# Mutating an antibody Fv against a putative transcriptional regulator

The target is a putative transcriptional regulator, or possibly one domain of it: MNKKYNLFPKLIECRELLGYTQSDMADIAGVSPETYKKHERGLFDFRLTEMLAIQENVNDELQTNLTLDELFRIEKIV

The starting Fv, with heavy (HC) and light (LC) chains each numbered sequentially, is: VH: EVQLVESGGGLVQPGGSLRLSCAASGFTIEYSAMHWVRQAPGKGLEWVGWIVAANGRIDYADSVKGRFTISADTSKNTAYLQMNSLRAEDTAVYYCARGFGRLRYWGQGTLVTVSS VL: DIQMTQSPSSLSASVGDRVTITCRASQDIDNELAWYQQKPGKAPKLLIYSASYLESGVPSRFSGSGSGTDFTLTISSLQPEDFATYYCQQSYGRPRTFGQGTKVEIK

Predicted starting complex, target first:
């Protein structure tokens, strides 16, 4: 999957706008930093509870209303 | 605008208890990390602990483990530091702060004095 | 626990001087280090996060560098408002820990 896809472009954009490290994102999601790194690489799927925690934090911090689909979308590389 | 206001500081005898509050506005504390940091008079900063209410993560510095409890009431958008078995070395200004890898927002601090 | 050692403990400098403060971690913390400025009677103020990123609203004369165990805060041309105490803090481990502080005084 990750060879043909730009993985989580909006998630990574939001993380960078907030100045979060992947370790910070892991703390939000309630996972280890290693697990979070695997999530962003597409090696290990996010759980719904992790996605909801991240969504709520990002929307609150950026004052946005991103849906899970928007935030966790992957994009096919043409 | 993000604001943090600590309250509940004061004079207390050794062995006593005190509860500090950190009232937050301009964001919801549930999905933030809320920290307590203290500074003894004329000394440096010491991290006390933190809470991430959304996932139930709480960690403490070794110097306060078993004596201090951090909690949050998300309906009041307020974090708490319950301090029990207080000692003279707990005398400090106590700050609350918000952030994960960086503490961008700080309260004004509240003074706790532990003295007989 | 990860110990953070700052050097020097204090320094005297004149307006316009280049000031360098170092922070050493007792183990590899990657880039998970922040720098704070504190003036008497005030809460700390964030200057630098993730070792080298400048916080919004902080003057560009402040810069941070380093990774792993050795980190540096630099003030390229010291201004009167920069006389304060500076702290590093690691966010890699639990508990979080601060350096002991560096007081920058007027010469």
């Amino acid at each position: 999957m990750n060879k043909k896809y730009n993985l989580f472009p909006k998630l990574i954009e939001c993380r960078e706008l907030l100045g979060y490290t992947q370790s910070d994102m892991a703390d939000i999601a309630g996972v280890s930093p290693e697990t979070y790194k695997k999530h962003e690489r597409g090696l290990f799927d996010f759980r719904l509870t992790e996605m909801l925690a991240i969504q709520e934090n990002v929307n609150d911090e950026l004052q946005t209303n991103l849906t899970l689909d928007e935030l966790f979308r992957i994009e096919k590389i043409v | 605008e993000v604001q943090l206001v600590e309250s509940g500081g004061g004079l207390v005898q050794p062995g006593g208890s005190l509860r500090l509050s950190c009232a937050a506005s301009g964001f919801t504390i549930e999905y933030s990390a809320m920290h307590w940091v203290r500074q003894a008079p004329g000394k440096g900063l010491e991290w006390v602990g933190w809470i991430v209410a959304a996932n139930g993560r709480i960690d403490y510095a070794d110097s306060v483990k078993g004596r201090f409890t951090i909690s949050a009431d998300t309906s009041k958008n307020t974090a708490y530091l319950q301090m029990n078995s207080l000692r003279a070395e707990d005398t400090a200004v106590y700050y609350c702060a918000r952030g994960f890898g960086r503490l961008r927002y700080w309260g004004q601090g509240t003074l706790v004095t532990v003295s007989s | 626990d990860i110990q953070m050692t700052q050097s020097p403990s204090s320094l005297s400098a004149s307006v316009g001087d280049r000031v360098t403060i170092t922070c050493r971690a007792s183990q590899d913390i990657d880039n998970e280090l922040a720098w704070y400025q504190q003036k008497p009677g005030k809460a700390p103020k964030l200057l630098i996060y993730s070792a080298s990123y400048l916080e919004s609203g902080v003057p560009s004369r402040f810069s941070g560098s380093g990774s792993g165990t050795d980190f540096t805060l630099t003030i390229s041309s010291l201004q009167p408002e920069d006389f304060a105490t500076y702290y590093c803090q690691q966010s890699y481990g639990r508990p979080r820990t601060f350096g002991q502080g560096t007081k920058v005084e007027i010469k």

All structures and binding outcomes here come from computation, and none has been measured.

## Variant 1: HC Arg98Phe

HC Arg98 sits at the base of CDR-H3. The starting design has no reliable pose, so we cannot say what it touches. If we introduce Arg98Phe, we see tighter predicted binding.

A pose now emerges, with Phe98 only grazing target Glu61. So faint a contact hardly explains the gain, and the ring may instead help shape the loop. This variant becomes the reference, the best design so far and the one on which the next mutation is made.

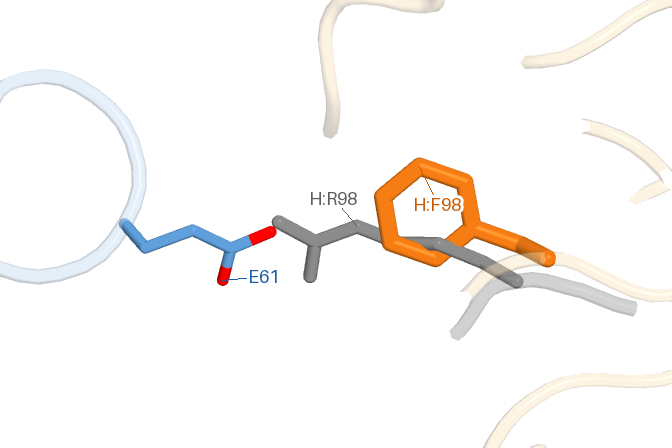
HC Arg98Phe near target Glu61, with the old side chain in gray, the new one in orange and target residues in blue. The close-ups each come from a single predicted structure, whose polar contacts are dashed; the discussion ignores those that don't recur across predictions.

## Variant 2: HC Ser32Tyr

HC Ser32, in CDR-H1, lightly brushes target Asn57 and Glu61. Once it becomes tyrosine, binding is expected to fall far below that of the reference.

No dependable pose remains. The much larger side chain may not be accommodated in this design, and the reference keeps its serine.

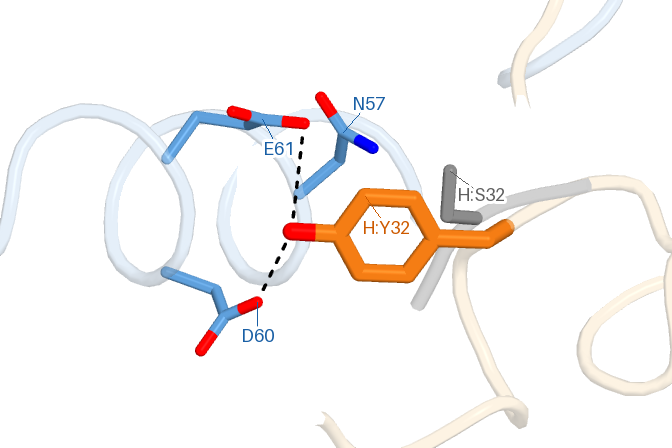
HC Ser32Tyr with target Asn57, Asp60 and Glu61.

## Variant 3: HC Arg102Phe

HC Arg102, in CDR-H3, hydrogen bonds to the backbone of target Leu18. Modelling Arg102Phe suggests much poorer binding.

The complex no longer settles into a clear arrangement. Phenylalanine has no hydrogen bond donor on its side chain, so losing the link to Leu18 is a likely cause. Arg102 stays.

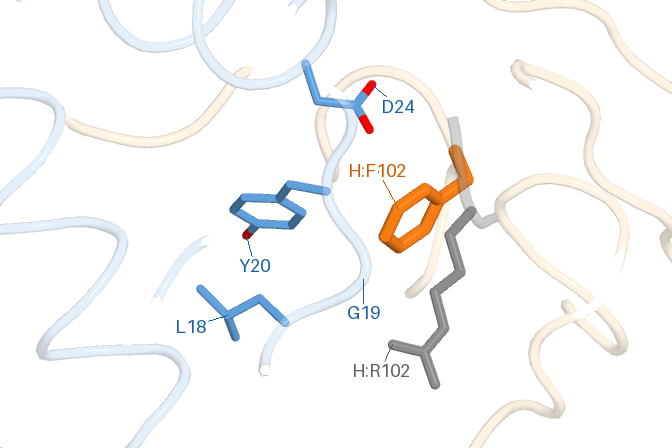
HC Arg102Phe with target Leu18, Gly19, Tyr20 and Asp24.

## Variant 4: HC Gly101Gln

HC Gly101, also in CDR-H3, uses its backbone to hydrogen bond to target Asp24. The Gly101Gln variant's predicted grip is far looser than before.

Its placement on the target is uncertain. Glycine permits a close approach and unusual backbone angles, either of which a side chain could disturb. The mutation is dropped.

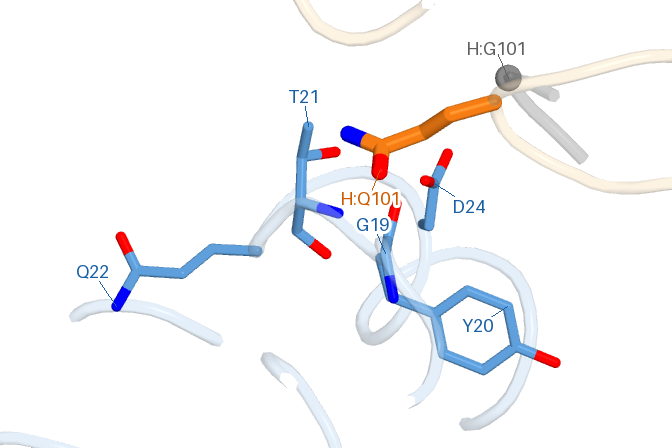
HC Gly101Gln laid onto the reference pose, with target Gly19, Tyr20, Thr21, Gln22 and Asp24.

## Variant 5: HC Ala54Ile

HC Ala54, in CDR-H2, has no lasting contact with the target. With Ala54Ile applied, predicted binding is enhanced.

Ile54 rests against target Ile28, Ala53 and Asn57, all in helices. The larger, branched side chain probably buries a partly hydrophobic patch that alanine cannot reach. The reference now carries HC Arg98Phe + Ala54Ile.

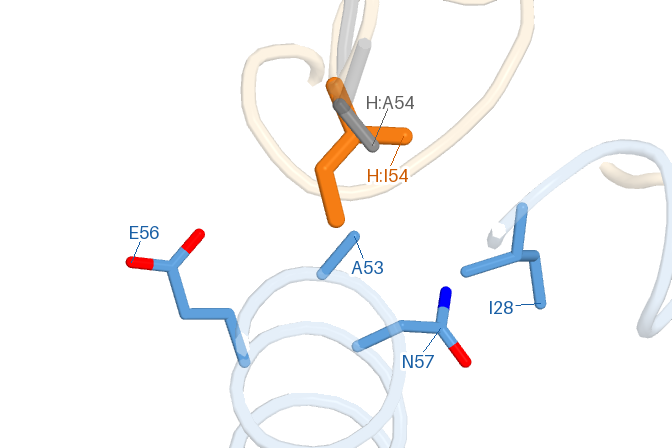
HC Ala54Ile with target Ile28, Ala53, Glu56 and Asn57.

## Variant 6: HC Gly101Lys

In this reference, HC Gly101 still makes its backbone hydrogen bond to target Asp24. If we introduce Gly101Lys, the prediction is looser binding.

Lys101 lies against target Tyr20 and Asp24 and forms a salt bridge with the latter. Target Glu61 gains hydrogen bonds from HC Ser32 and the HC Phe100 backbone, plus a salt bridge from HC Arg102. However, HC Ile54 leaves target Ile28, and the hydrogen bonds from HC Arg102 to target Leu18 and from LC Glu32 to target Thr21 disappear.

Making room for a side chain seems to shift the interface at a cost that the new charge pairs do not repay. Glycine is retained.

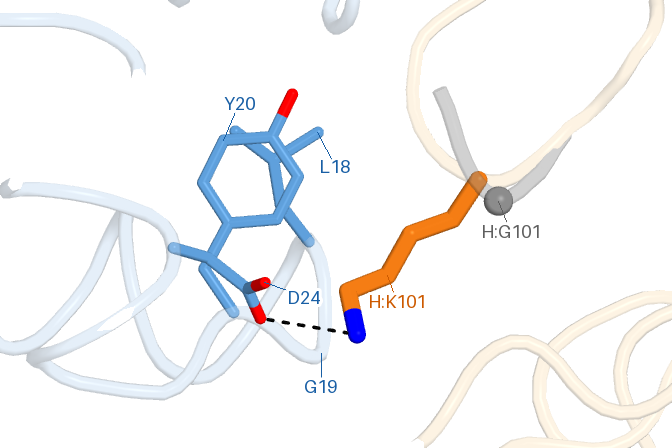
HC Gly101Lys, with the reference binder laid onto the new pose, beside target Leu18, Gly19, Tyr20 and Asp24.

## Variant 7: HC Tyr31Phe

HC Tyr31, in CDR-H1, lies against target Glu56 and Asp60, while its backbone hydrogen bonds to Asn57. Once it becomes phenylalanine, binding is expected to stay about level with the reference.

Phe31 preserves all these contacts, suggesting that the hydroxyl contributes little in this design. With nothing gained, the reference keeps tyrosine.

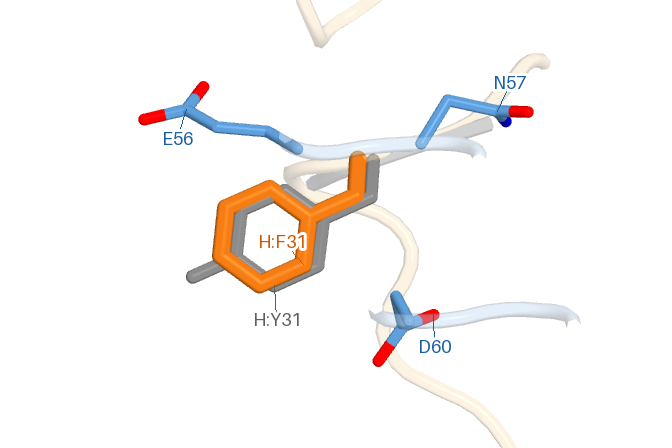
HC Tyr31Phe with target Glu56, Asn57 and Asp60.

## Variant 8: HC Arg102Asn

HC Arg102 reaches the backbone of target Leu18 through a hydrogen bond. Modelling Arg102Asn suggests poorer binding.

Asn102 bonds to the backbone of neighbouring Gly19 instead. A polar side chain can apparently preserve a pose where phenylalanine cannot, but arginine's length and positive charge may suit this spot better. Arg102 remains.

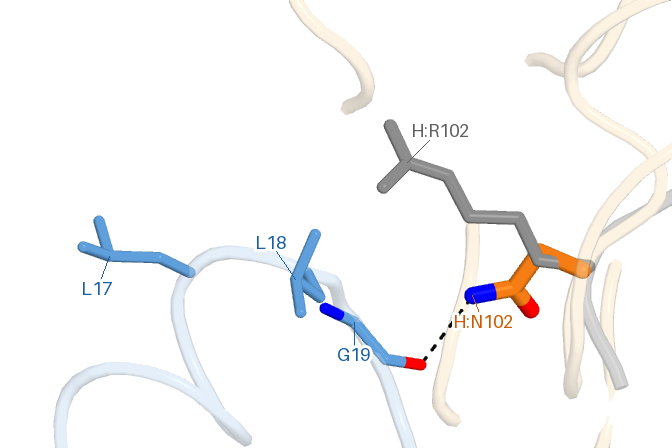
HC Arg102Asn with target Leu17, Leu18 and Gly19.

## Variant 9: HC Ser32Tyr

HC Ser32 makes only glancing contact with target Asn57 and Glu61, in a reference that now includes HC Ile54. The Ser32Tyr variant's predicted grip is tighter than before.

Tyr32 packs against target Asp60 and Glu61, hydrogen bonding to Asp60 and to the Glu61 backbone. Next door, HC Tyr31 gains a hydrogen bond to target Glu56 and packing against Asn57. HC Ile54 gives up target Ile28 and picks up Glu56, while LC Glu32 loses its hydrogen bond to target Thr21.

The same mutation fares very badly in variant 2, and the only sequence difference is Ala54Ile. Perhaps Ile54 steadies the binder on this helix enough for the tyrosine to fit. The reference becomes HC Arg98Phe + Ala54Ile + Ser32Tyr.

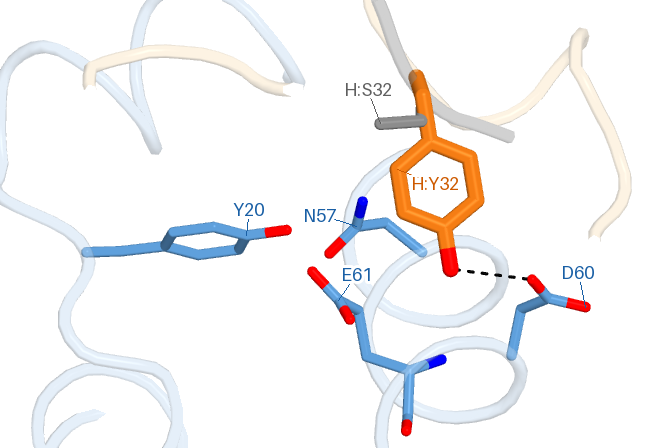
HC Ser32Tyr with target Tyr20, Asn57, Asp60 and Glu61.

## Variant 10: LC Glu32Arg

LC Glu32, in CDR-L1, touches target Thr21, hydrogen bonds to Ser23 and lies near the like-charged Asp24. With Glu32Arg applied, predicted binding is sharply reduced.

No credible pose is found, although reversing the charge might seem to relieve a repulsion. The glutamate's fit against Thr21 and Ser23 may matter more, or arginine may be too bulky. Glu32 is kept.

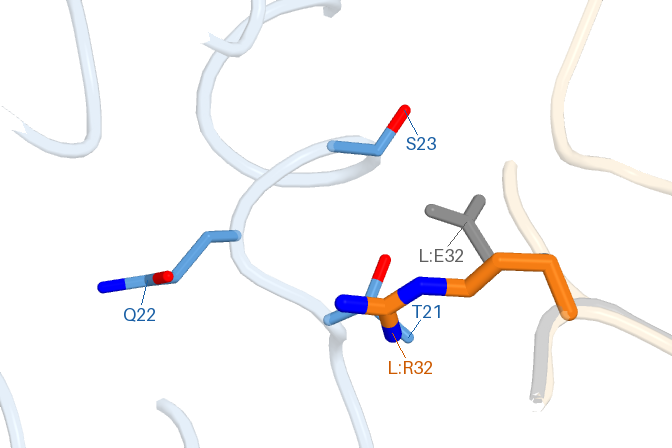
LC Glu32Arg laid onto the reference pose, with target Thr21, Gln22 and Ser23.

## Variant 11: HC Gly101Gln

The backbone of HC Gly101 remains bonded to target Asp24 in the reference carrying HC Ile54 and Tyr32. If we introduce Gly101Gln here, we see much looser predicted binding.

This time a pose survives, with Gln101 keeping the backbone bond and packing against Asp24. HC Tyr31 loses its packing on target Asn57, and LC Glu32 is no longer close to Asp24. These small changes do not account for so large a drop, though the substitutions tried at 101 all point to a need for glycine. The reference is unchanged.

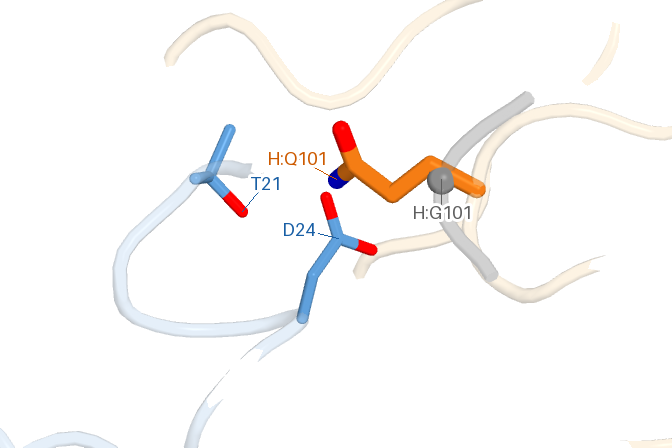
HC Gly101Gln with target Thr21 and Asp24.

## Variant 12: LC Ser91Val

LC Ser91, in CDR-L3, only skims target Ser23. Once it becomes valine, binding is expected to decrease steeply relative to the reference.

The pose becomes unreliable, which the loss of so light a contact does not explain. A branched, nonpolar side chain might disturb the binder's own loop packing. Serine stays.

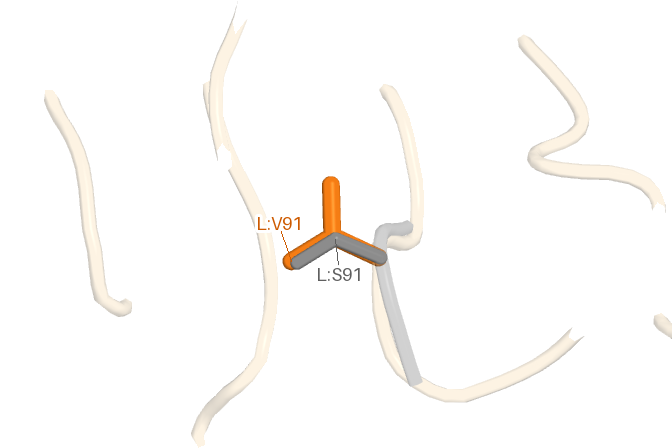
LC Ser91Val laid onto the reference pose, with no target residue close enough to be drawn.

## Variant 13: HC Ala33Phe

HC Ala33, in CDR-H1, makes no persistent contact with the target. Modelling Ala33Phe suggests far poorer binding.

The binder has no well-defined position on the target. The ring may crowd the neighbouring loops: unlike at HC position 54, a lack of contacts here need not mean there is space to fill. Alanine is retained.

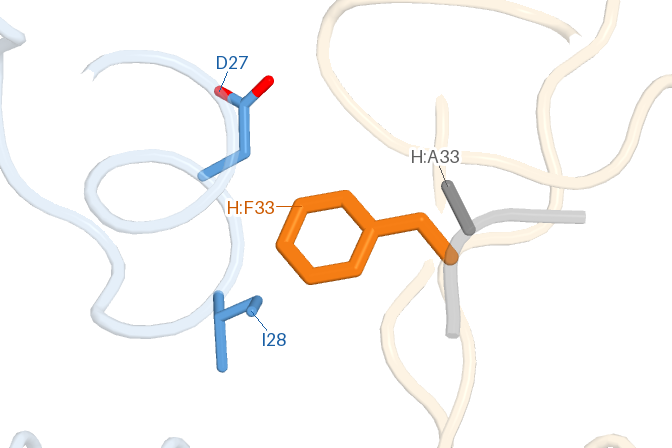
HC Ala33Phe with target Asp27 and Ile28.

## Variant 14: HC Arg102Phe

HC Arg102 still hydrogen bonds to the target Leu18 backbone, now with HC Ile54 and Tyr32 in place. The Arg102Phe variant's predicted grip is far looser than before.

As in variant 3, no trustworthy pose results. The gains elsewhere do not seem to compensate for removing this polar anchor, and the mutation is discarded.

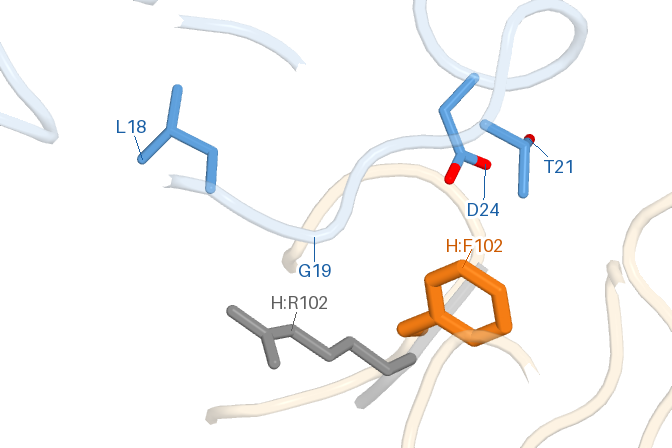
HC Arg102Phe with target Leu18, Gly19, Thr21 and Asp24.

## Variant 15: HC Arg57Lys

HC Arg57, in CDR-H2, has no regular partner on the target. With Arg57Lys applied, predicted binding is roughly maintained.

Lys57 touches target Gly30, and LC Glu32 switches its hydrogen bond from target Ser23 to Thr21. Exchanging one long, positive side chain for another probably matters little at the edge of the interface. The reference keeps arginine.

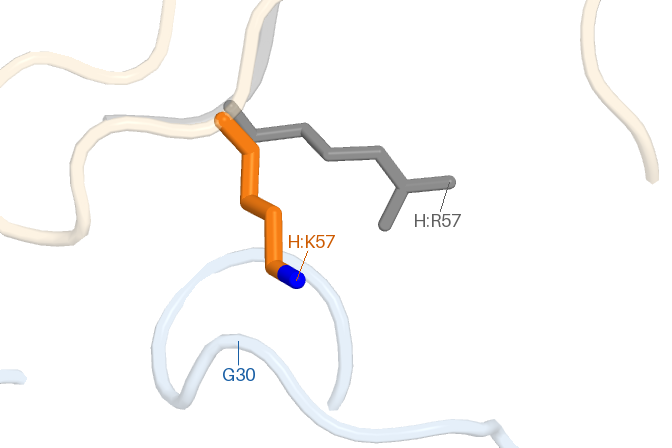
HC Arg57Lys with target Gly30.

## Variant 16: HC Tyr31Leu

HC Tyr31 now packs against target Glu56, Asn57 and Asp60, with a side-chain hydrogen bond to Glu56 and a backbone one to Asn57. If we introduce Tyr31Leu, the prediction is much looser binding.

Leu31 keeps the backbone bond and still touches Glu56 and Asp60, but loses the Glu56 hydrogen bond and the Asn57 packing. Since phenylalanine is tolerated in variant 7, the flat ring is probably important. That comparison comes before Tyr31 bonds to Glu56, however, so the hydroxyl may now matter too. Tyr31 stays.

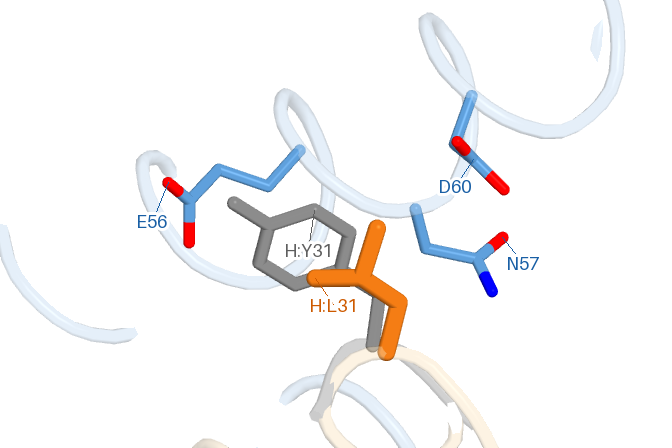
HC Tyr31Leu with target Glu56, Asn57 and Asp60.

## The resulting design

The best design overall is variant 9, HC Arg98Phe + Ala54Ile + Ser32Tyr. It is predicted to bind far better than the start, with moderate confidence in its modelled interface.

Its sequence is: VH: EVQLVESGGGLVQPGGSLRLSCAASGFTIEYYAMHWVRQAPGKGLEWVGWIVAINGRIDYADSVKGRFTISADTSKNTAYLQMNSLRAEDTAVYYCAFGFGRLRYWGQGTLVTVSS VL: DIQMTQSPSSLSASVGDRVTITCRASQDIDNELAWYQQKPGKAPKLLIYSASYLESGVPSRFSGSGSGTDFTLTISSLQPEDFATYYCQQSYGRPRTFGQGTKVEIK

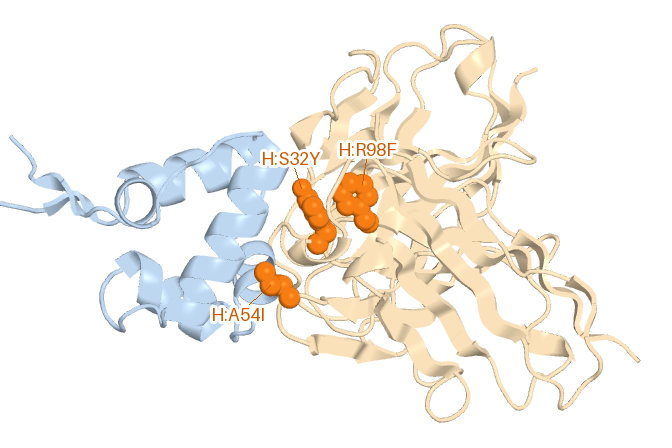
The whole final complex, with the target in pale blue, the binder in pale orange and side chains that differ from the start as orange spheres.

## What this target wants from a binder

Along the target helix from Ala53 to Glu61, the predictions favor aromatic and hydrophobic side chains backed by hydrogen bonds. That means a ring at HC 31, isoleucine at HC 54 and, with that isoleucine present, tyrosine at HC 32. Phenylalanine is favored over arginine at HC 98, probably for indirect reasons.

Around target Leu18 to Asp24, the predictions favor glycine at HC 101, arginine at HC 102 to reach the target backbone, and glutamate over arginine at LC 32.

Other modelled contacts come from positions that are never mutated, so their importance is untested. HC Phe100 packs against target Tyr20, Asp24, Asp27 and Ile28. Target Asp27 also touches HC Trp50 and forms salt bridges with LC Arg94 and Arg96. HC Asn55 bonds to the backbone of target Asp27 and Ile28, HC Thr28 bonds to target Asp60, HC Arg104 pairs with target Glu61, and LC Tyr49 rests on target Gly19.

The predictions argue against leucine at HC 31, phenylalanine or asparagine at HC 102, and added bulk at HC 33, HC 101 or LC 91. Although the site is acidic, they also disfavor both attempts to add positive charge near target Asp24, where a close fit appears to count for more than opposite charge.